Biochemist: How does the starting nanobody sit on its target, a DUF4375 domain-containing protein from Bacteroidota?

Target: MKLKLTIFILTLIMSINTFAQIQQNDYNLFQAKEFSKDISLFKAKTFLIHNVLKTSESALQFEAIPLAAASSGEMTTLLYKCESQNKEGLVLGFYGEYWNDAGVIFQGYGFKNLSKDQAFEFLNKIESEIDKNNKFLKSNNDNNNIVFEYNDLKVVIWTTSGSYLMRIYWNGFDSTWEKTSYERSKRRFERKI

Starting nanobody: EVQLLESGGGEVQPGGSLRLSCAASGFISILDYLSWYRQAPGKQREWVSVIMGIVVKLYAESVKGRFTISRDNAKNTLYLQMSSLRAEDTAVYYCARYRKSGGRASLVSWGQGTLVTVKP

A model of the two together, with the target as the first chain:
């Protein structure tokens, strides 16, 4: 009688440990590097549906067009349009490790919505600041930096090996955005919006 | 191999101030995170503050408004300005360096610690 209860308790303890390991592995699946491009697009679309668009029992038509994914695996850009609600803009995806106010590092993702006007303002400000500061930045690779804010986004830009690199700070994320991914995002946004 | 060395600890009265320093033996990338932790006798080490790159600073709730983290990249030095000190701030303070690469922040260095004692 007691042996059967002891075996049951030990089996339950092992099951709990297995469940905890599965949860940790599922949490790590939020890294863009470990998922297909389609998984990241699905997460961005879910953000649109829950936070940007107004849904009802009636079908809603909207476009969601991936523009670029940074080679760092830390940023994505998505264009969206919903004509019936007069909503259009850019979704910035942030991926990787995220430091919370309790000093704990989590792996995860987050999305920032920019309206059409905000998206143009942000993308154009990056270009403008690079143009204005080009000589300063290139005169001392890796060491000369500029920093500026756009709303709750903070942007640090420098040069390395003759190319611009930037770090975007938002909501505990600090994602690296390479020159080519930024330029591709801006160009495609301008063409398709 | 970059080594970290804390200094500036000592004894202080309640309500007093101290400035801790953490000197690195070599270059620290602006992409790295630099953090302060503390450990009181018989307690687990706890996070105090972090500076992420050069612009983002976070603080534990227990020190927010009283402590200020900063870094001087030219000197490869991390600072913690502590004010309005309390008895519960008594601990050995450690600096830590995290390397940020590929979306991950990996702990790569600890300092040896500096003792702060706030007299009761």
């Amino acid at each position: 009688m007691k042996l059967k209860l002891t075996i049951f308790i030990l089996t339950l303890i092992m099951s709990i440990n297995t469940f905890a390991q599965i949860q940790q592995n599922d949490y790590n699946l939020f890294q863009a590097k470990e998922f297909s491009k389609d998984i990241s697009l699905f997460k961005a679309k879910t953000f649109l549906i829950h936070n940007v668009l107004k849904t009802s029992e009636s079908a809603l038509q909207f476009e969601a067009i991936p523009l670029a994914a940074a080679s760092s695996g830390e940023m994505t850009t998505l264009l969206y349009k919903c004509e019936s609600q007069n909503k259009e803009g850019l979704v910035l995806g942030f991926y990787g490790e995220y430091w919370n106010d309790a000093g704990v590092i989590f792996q995860g993702y987050g999305f920032k919505n920019l309206s059409k006007d905000q998206a143009f303002e942000f993308l154009n400000k990056i270009e403008s600041e690079i143009d204005k500061n080009n000589k300063f930045l290139k005169s001392n690779n890796d060491n000369n930096n500029i920093v500026f804010e756009y709303n709750d986004l903070k942007v640090v830009i420098w040069t390395t090996s003759g190319s611009y690199l930037m770090r975007i700070y938002w909501n505990g994320f600090d994602s690296t955005w390479e020159k080519t991914s930024y330029e591709r995002s801006k160009r495609r946004f301008e063409r398709k919006i | 191999e970059v080594q970290l060395l804390e200094s500036g600890g000592g004894e202080v009265q309640p309500g007093g101030s101290l400035r801790l320093s953490c000197a690195a033996s070599g270059f620290i990338s602006i992409l790295d995170y630099l953090s302060w932790y503390r450990q009181a006798p018989g307690k687990q080490r706890e996070w105090v503050s972090v500076i992420m790159g050069i612009v983002v600073k976070l603080y534990a709730e227990s020190v927010k408004g009283r402590f200020t983290i900063s870094r001087d990249n030219a000197k490869n030095t991390l600072y913690l300005q502590m004010s309005s000190l309390r008895a519960e701030d008594t601990a050995v303070y450690y600096c830590a360096r995290y390397r940020k690469s590929g979306g991950r922040a990996s702990l790569v260095s600890w300092g040896q610690g500096t003792l702060v004692t706030v007299k009761p």

Structural biologist: It lies across the target's strands. Numbering each chain sequentially, binder Tyr33, Trp47, Val50, Met52, Leu58 and Tyr98 surround target Trp99. CDR1 also meets target Trp158, CDR2 covers target Val156 and Tyr169, and CDR3 hydrogen-bonds to target Glu74, Glu97 and Asp174. All structures and binding effects here are computed, with nothing measured experimentally.

Biochemist: Round one is Y98V+G103Y. What happens?

Structural biologist: Binder Tyr98 rests on target Trp99 and Ile105, while Gly103's backbone bonds to target Glu74 and Glu97. The pair underperforms in silico against the parent sequence, meaning the best design so far. No reliable pose emerges, and neither swap can be blamed alone.

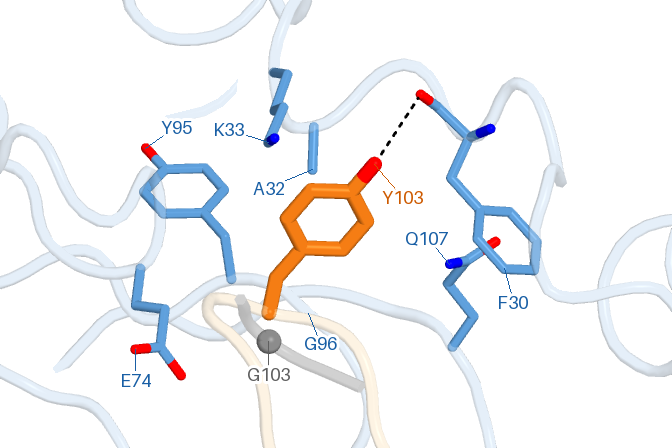
G103Y near target Glu74 and Tyr95, with the old residue gray, the new orange and the target blue. Here and below, any dashes link polar atoms that lie close in one sampled model; only those that persist from model to model count as bonds in the text.

Biochemist: What about V50D?

Structural biologist: Binder Val50 touches target Trp99. The swap is predicted to impair binding. Its placement is uncertain, but burying a charge against that ring is probably costly.

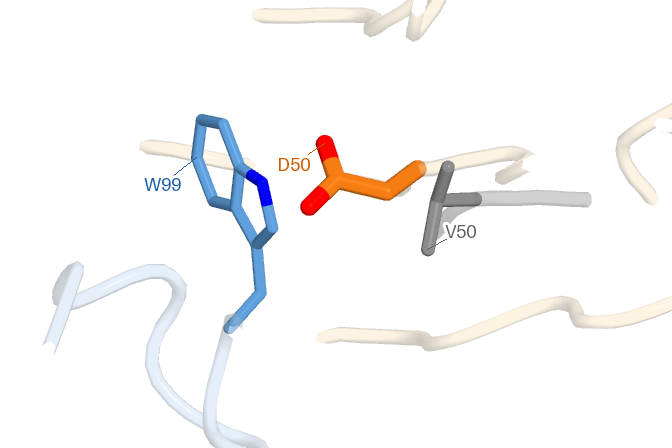
V50D beside target Trp99.

Biochemist: And G53I, in CDR2?

Structural biologist: The glycine only grazes target Tyr169. Isoleucine outperforms it in silico and joins the parent sequence. The nanobody shifts, and Ile53 takes over target Val156 from binder Ile54 and Val55. Better hydrophobic packing may outweigh binder Lys100 losing its salt bridge to target Asp174.

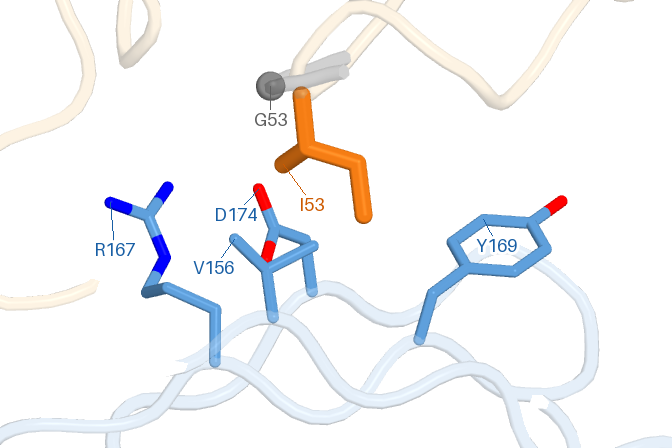
G53I among target Val156, Arg167, Tyr169 and Asp174.

Biochemist: What does V108F do?

Structural biologist: This CDR3 valine has no lasting target contact. Predicted binding is about the same, so valine stays. In a shifted pose, phenylalanine reaches target Ile105 and binder Tyr98 bonds to target Glu97. Losing binder Leu58's packing and Gly103's backbone bonds may cancel those gains.

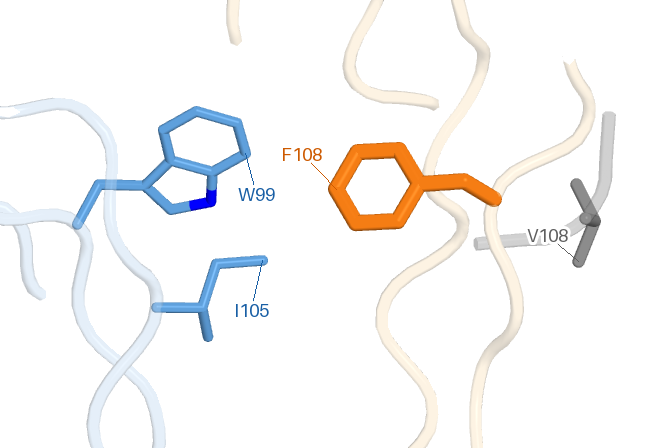
V108F near target Trp99 and Ile105, with the old binder laid onto the new pose.

Biochemist: How does A105D fare?

Structural biologist: Binder Ala105 bonds through its backbone to target Glu97. Aspartate underperforms in silico. There is no dependable structure, though repulsion from that glutamate is plausible.

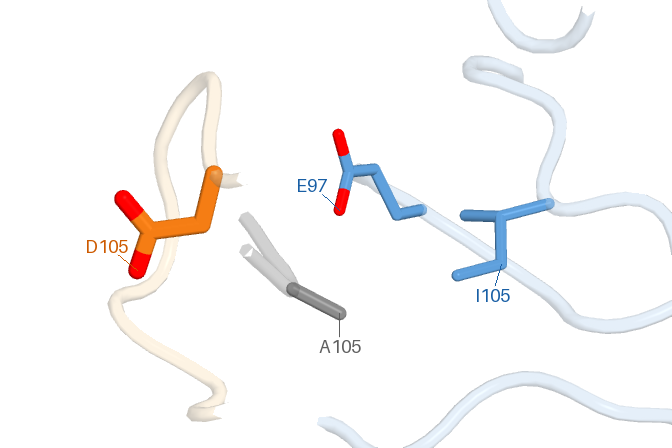
A105D laid onto the earlier pose, near target Glu97 and Ile105.

Biochemist: And V50Y+Y98L+L107Y together?

Structural biologist: Binder Val50 and Tyr98 both touch target Trp99, while Leu107 has no steady partner. This round is predicted to impair binding severely. Disturbed packing around the tryptophan could be responsible, but the pose is too uncertain to say.

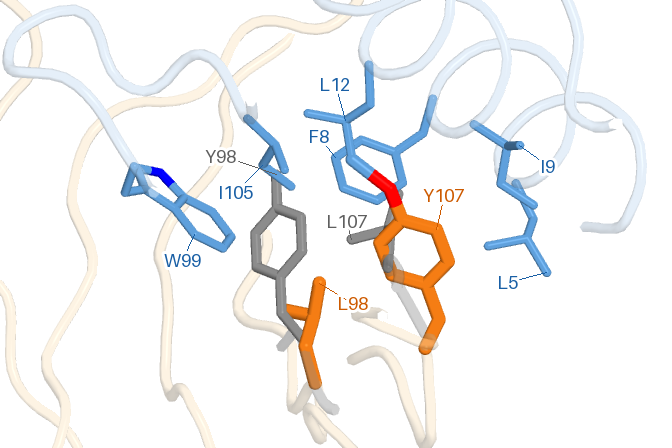
L107Y and Y98L, with target residues including Trp99 and Ile105.

Biochemist: What comes of Y33R+I53L+Y59N?

Structural biologist: Binder Tyr33 touches target Trp99 and bonds to target Asp174, Ile53 meets target Val156, and Tyr59 brushes target Asp101. The combination underperforms in silico, leaving no trustworthy contacts to explain why.

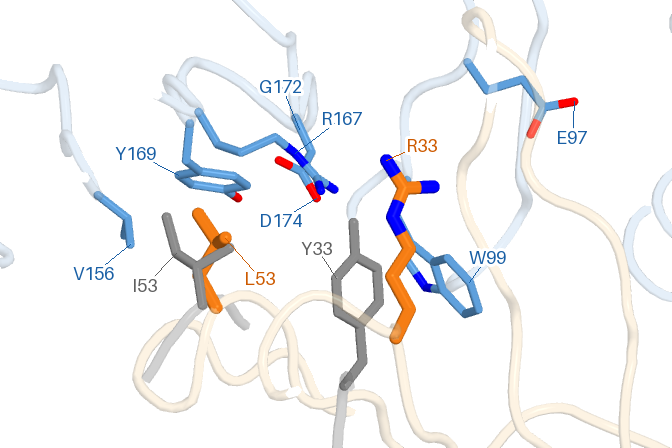
Y33R and I53L near target Trp99, Val156 and Asp174.

Biochemist: What about L58Y alone?

Structural biologist: Binder Leu58 leans on target Trp99. Tyrosine is predicted to impair binding. The variant cannot be placed confidently; perhaps the larger, stiffer ring fits poorly there.

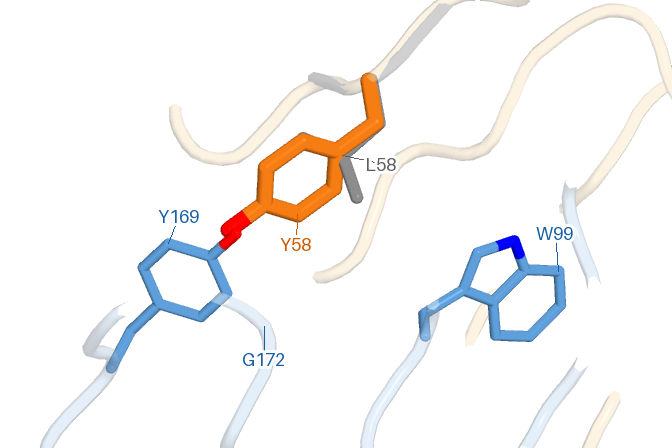
L58Y laid onto the earlier pose, near target Trp99 and Tyr169.

Biochemist: And Y33Q+V50K+V108W?

Structural biologist: Binder Tyr33 and Val50 flank target Trp99, the tyrosine also bonding to target Asp174, while Val108 makes no regular contact. The trio underperforms in silico, with no settled pose. A charge at binder position 50 is again suspect, though not isolated here.

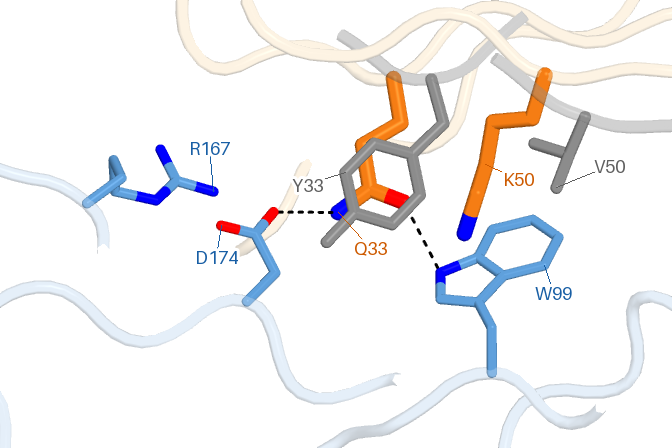
Y33Q and V50K near target Trp99, Arg167 and Asp174.

Biochemist: How about Y33G+G103A?

Structural biologist: Binder Tyr33 contacts target Trp99 and Asp174, and Gly103 bonds to target Glu74 and Glu97. Replacing both is predicted to impair binding. Without a credible pose, lost ring packing and a crowded CDR3 backbone are both guesses.

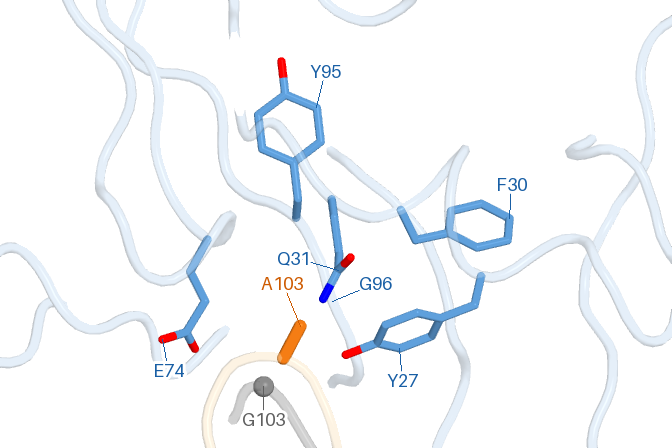
G103A near target Glu74, Tyr95 and Gly96.

Biochemist: And next door, G102A?

Structural biologist: Binder Gly102 just skims target Glu74. Predicted binding hardly changes, and the parent sequence stands. Alanine skims the same residue, so its methyl apparently adds little.

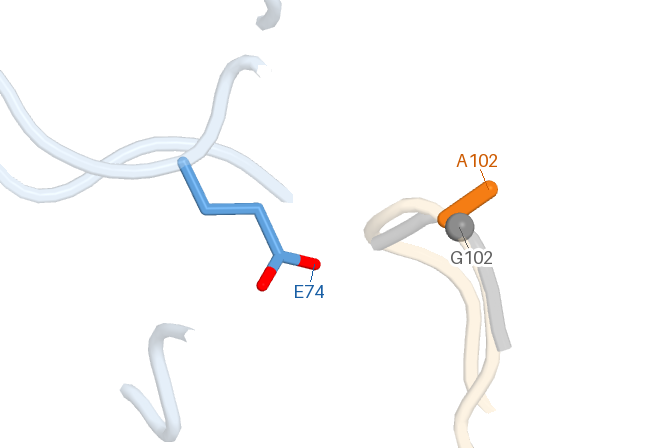
G102A beside target Glu74.

Biochemist: What happens with L31T+Y33D+G102L?

Structural biologist: Binder Leu31 lies against target Trp158 and Arg167, Tyr33 against target Trp99 and Asp174, and Gly102 near target Glu74. This round greatly outperforms the parent sequence in silico, and all three swaps carry forward. Thr31 keeps target Trp158, Leu102 reaches target Ser72, and Asp33 both touches and hydrogen-bonds to target Trp99, despite Asp174's like charge nearby.

The pose shifts too. Binder Lys100 regains its salt bridge and bonds to target Glu97's backbone, and binder Ala105 meets target Ile105, while binder Met52 leaves target Tyr169. The richer polar network may explain the gain, but no single swap can claim it.

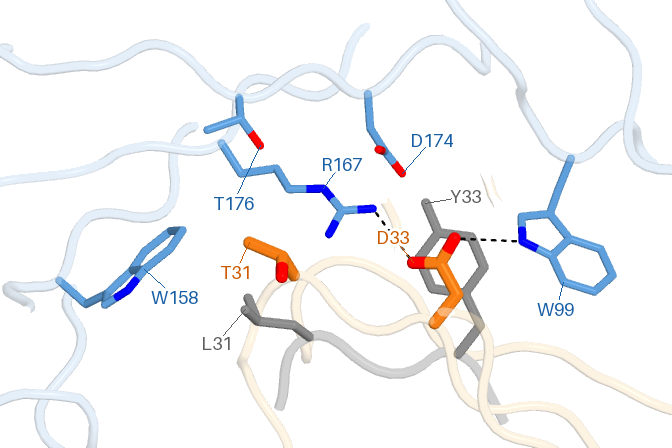
Y33D and L31T near target Trp99, Trp158, Arg167 and Asp174.

Biochemist: What about V56Y+R104F?

Structural biologist: Binder Val56 contacts target Tyr169, and Arg104 lies along target Tyr27 and Glu97. The pair underperforms badly in silico and yields no convincing arrangement. Crowding in CDR2 or removing a positive charge near the glutamate might contribute.

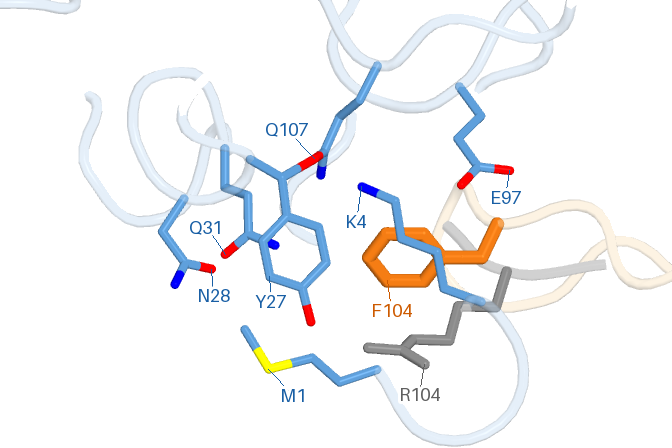
R104F near target Tyr27, Gln31 and Glu97.

Biochemist: And I30N+A105L?

Structural biologist: Binder Ile30 touches target Val156 and Trp158, while Ala105 touches target Ile105 and bonds to target Glu97. Together the swaps are predicted to improve binding, and both enter the parent sequence.

Asn30 stays on target Trp158, hydrogen-bonds to target Asn145 and uses its backbone to bond to target Arg167. Leu105 keeps its backbone bond while spreading over target Glu97, Tyr98, Trp99 and Ile105. Binder Lys100 gains packing against target Glu74, as binder Arg104 loses it against Glu97. Both the polar pairing and the fuller packing plausibly help.

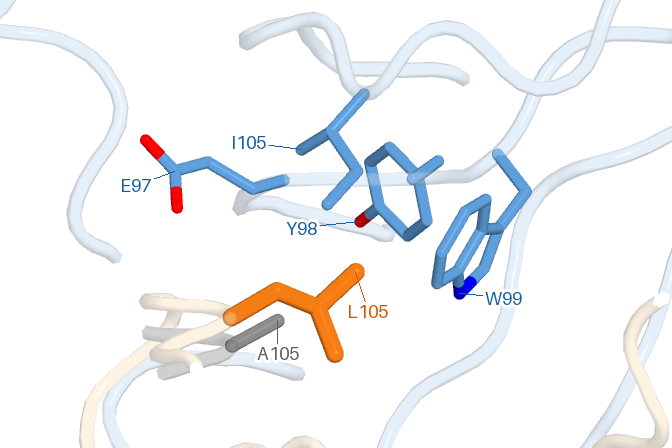
A105L among target Glu97, Tyr98, Trp99 and Ile105.

Biochemist: What does D33E do?

Structural biologist: Binder Asp33 now forms a salt bridge with target Arg167, besides its Trp99 contacts. Glutamate underperforms in silico. It keeps the bridge and hydrogen bond but loses the tryptophan packing and sits near target Asp174, while binder Asn30 loses its bond to Arg167. The longer acid seems to fit less well.

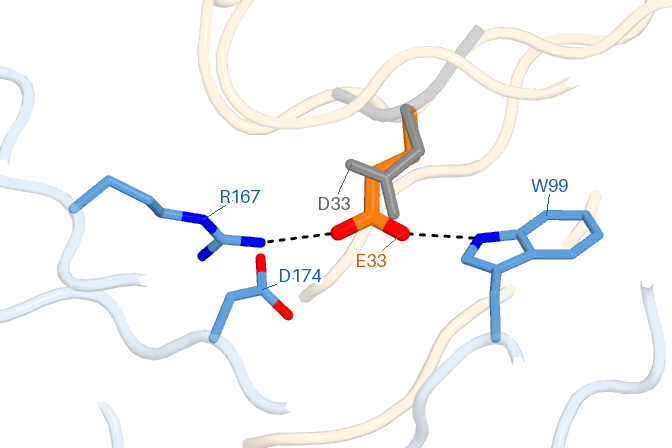
D33E among target Trp99, Arg167 and Asp174.

Biochemist: How does I54V+K100R fare?

Structural biologist: Binder Ile54 rests on target Asn145 and Val156. Lys100 touches target Glu74, bonds to the backbones of target Glu97 and Asp174, and pairs with the latter's charge. The swaps are predicted to impair binding sharply. Valine makes no steady contact, and arginine loses both links to Asp174 while remaining near positive target Arg167. Either loss could matter.

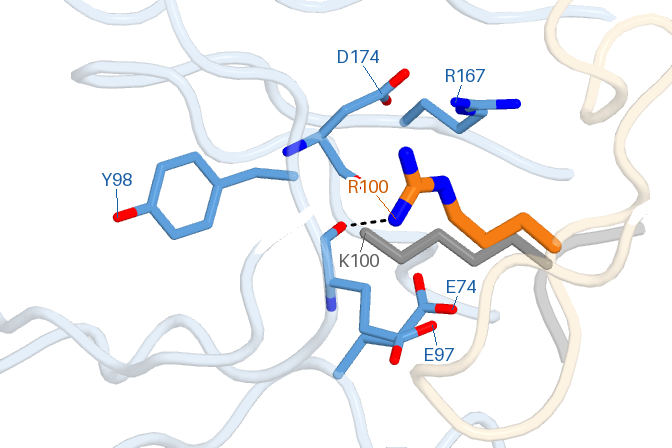
K100R near target Glu74, Glu97, Arg167 and Asp174.

Biochemist: And Y98W?

Structural biologist: Binder Tyr98 sits against target Trp99 and Ile105. Tryptophan roughly ties in silico and is not kept. It preserves both contacts, suggesting either ring serves, although binder Asp33 loses its packing against Trp99.

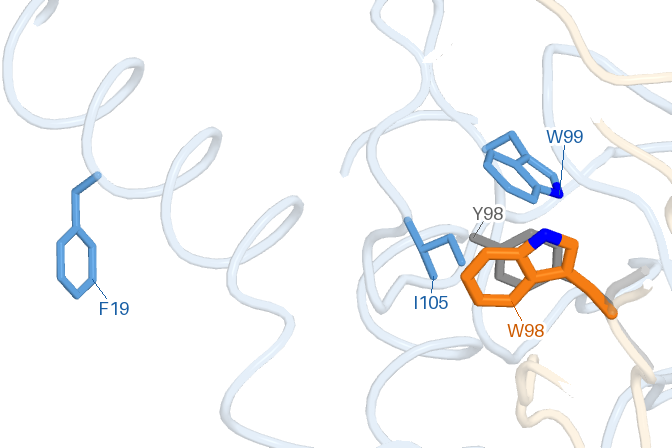
Y98W near target Trp99 and Ile105.

Biochemist: What about S35K?

Structural biologist: Binder Ser35 scarcely reaches target Trp99. Lysine underperforms by a wide margin in silico. Yet it packs against that ring, binder Asn30 gains a bond to target Asp142's backbone, and binder Arg104 regains target Glu97. These contacts don't explain the result, though burying a charge might.

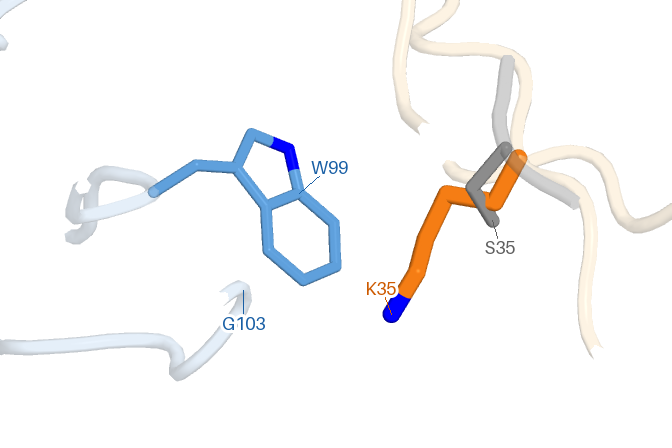
S35K near target Trp99 and Gly103.

Biochemist: Which design comes out best overall?

Structural biologist: The one carrying I30N+L31T+Y33D+G53I+G102L+A105L, which far outperforms the start in silico and has a confidently predicted interface.

Its sequence: EVQLLESGGGEVQPGGSLRLSCAASGFISNTDDLSWYRQAPGKQREWVSVIMIIVVKLYAESVKGRFTISRDNAKNTLYLQMSSLRAEDTAVYYCARYRKSLGRLSLVSWGQGTLVTVKP

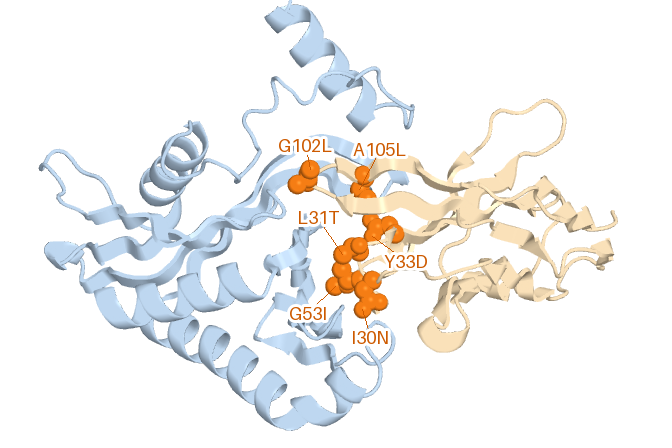
The final complex, with the target pale blue, the binder pale orange and changed side chains as orange spheres.

Biochemist: So what does this target want from a binder?

Structural biologist: The predictions favor hydrophobic cover for target Trp99 from binder Val50, Met52, Leu58, Leu105 and an aromatic at 98, with binder Ile53, Ile54 and Val56 over the target's Val156 and Tyr169 patch. They also favor closely fitted polar groups: a short acid at 33 for target Trp99 and Arg167, asparagine at 30 for target Asn145, lysine at 100 for target Asp174, and backbone bonds from binder Gly103 and Leu105 to target Glu97. Several of these preferences rest on combined swaps.

They disfavor charge at binder position 50, lysine at 35, aspartate at 105, tyrosine at 58 and a longer acid at 33. Around target Trp99, a charge appears to suit only where it has a polar partner and the length to fit.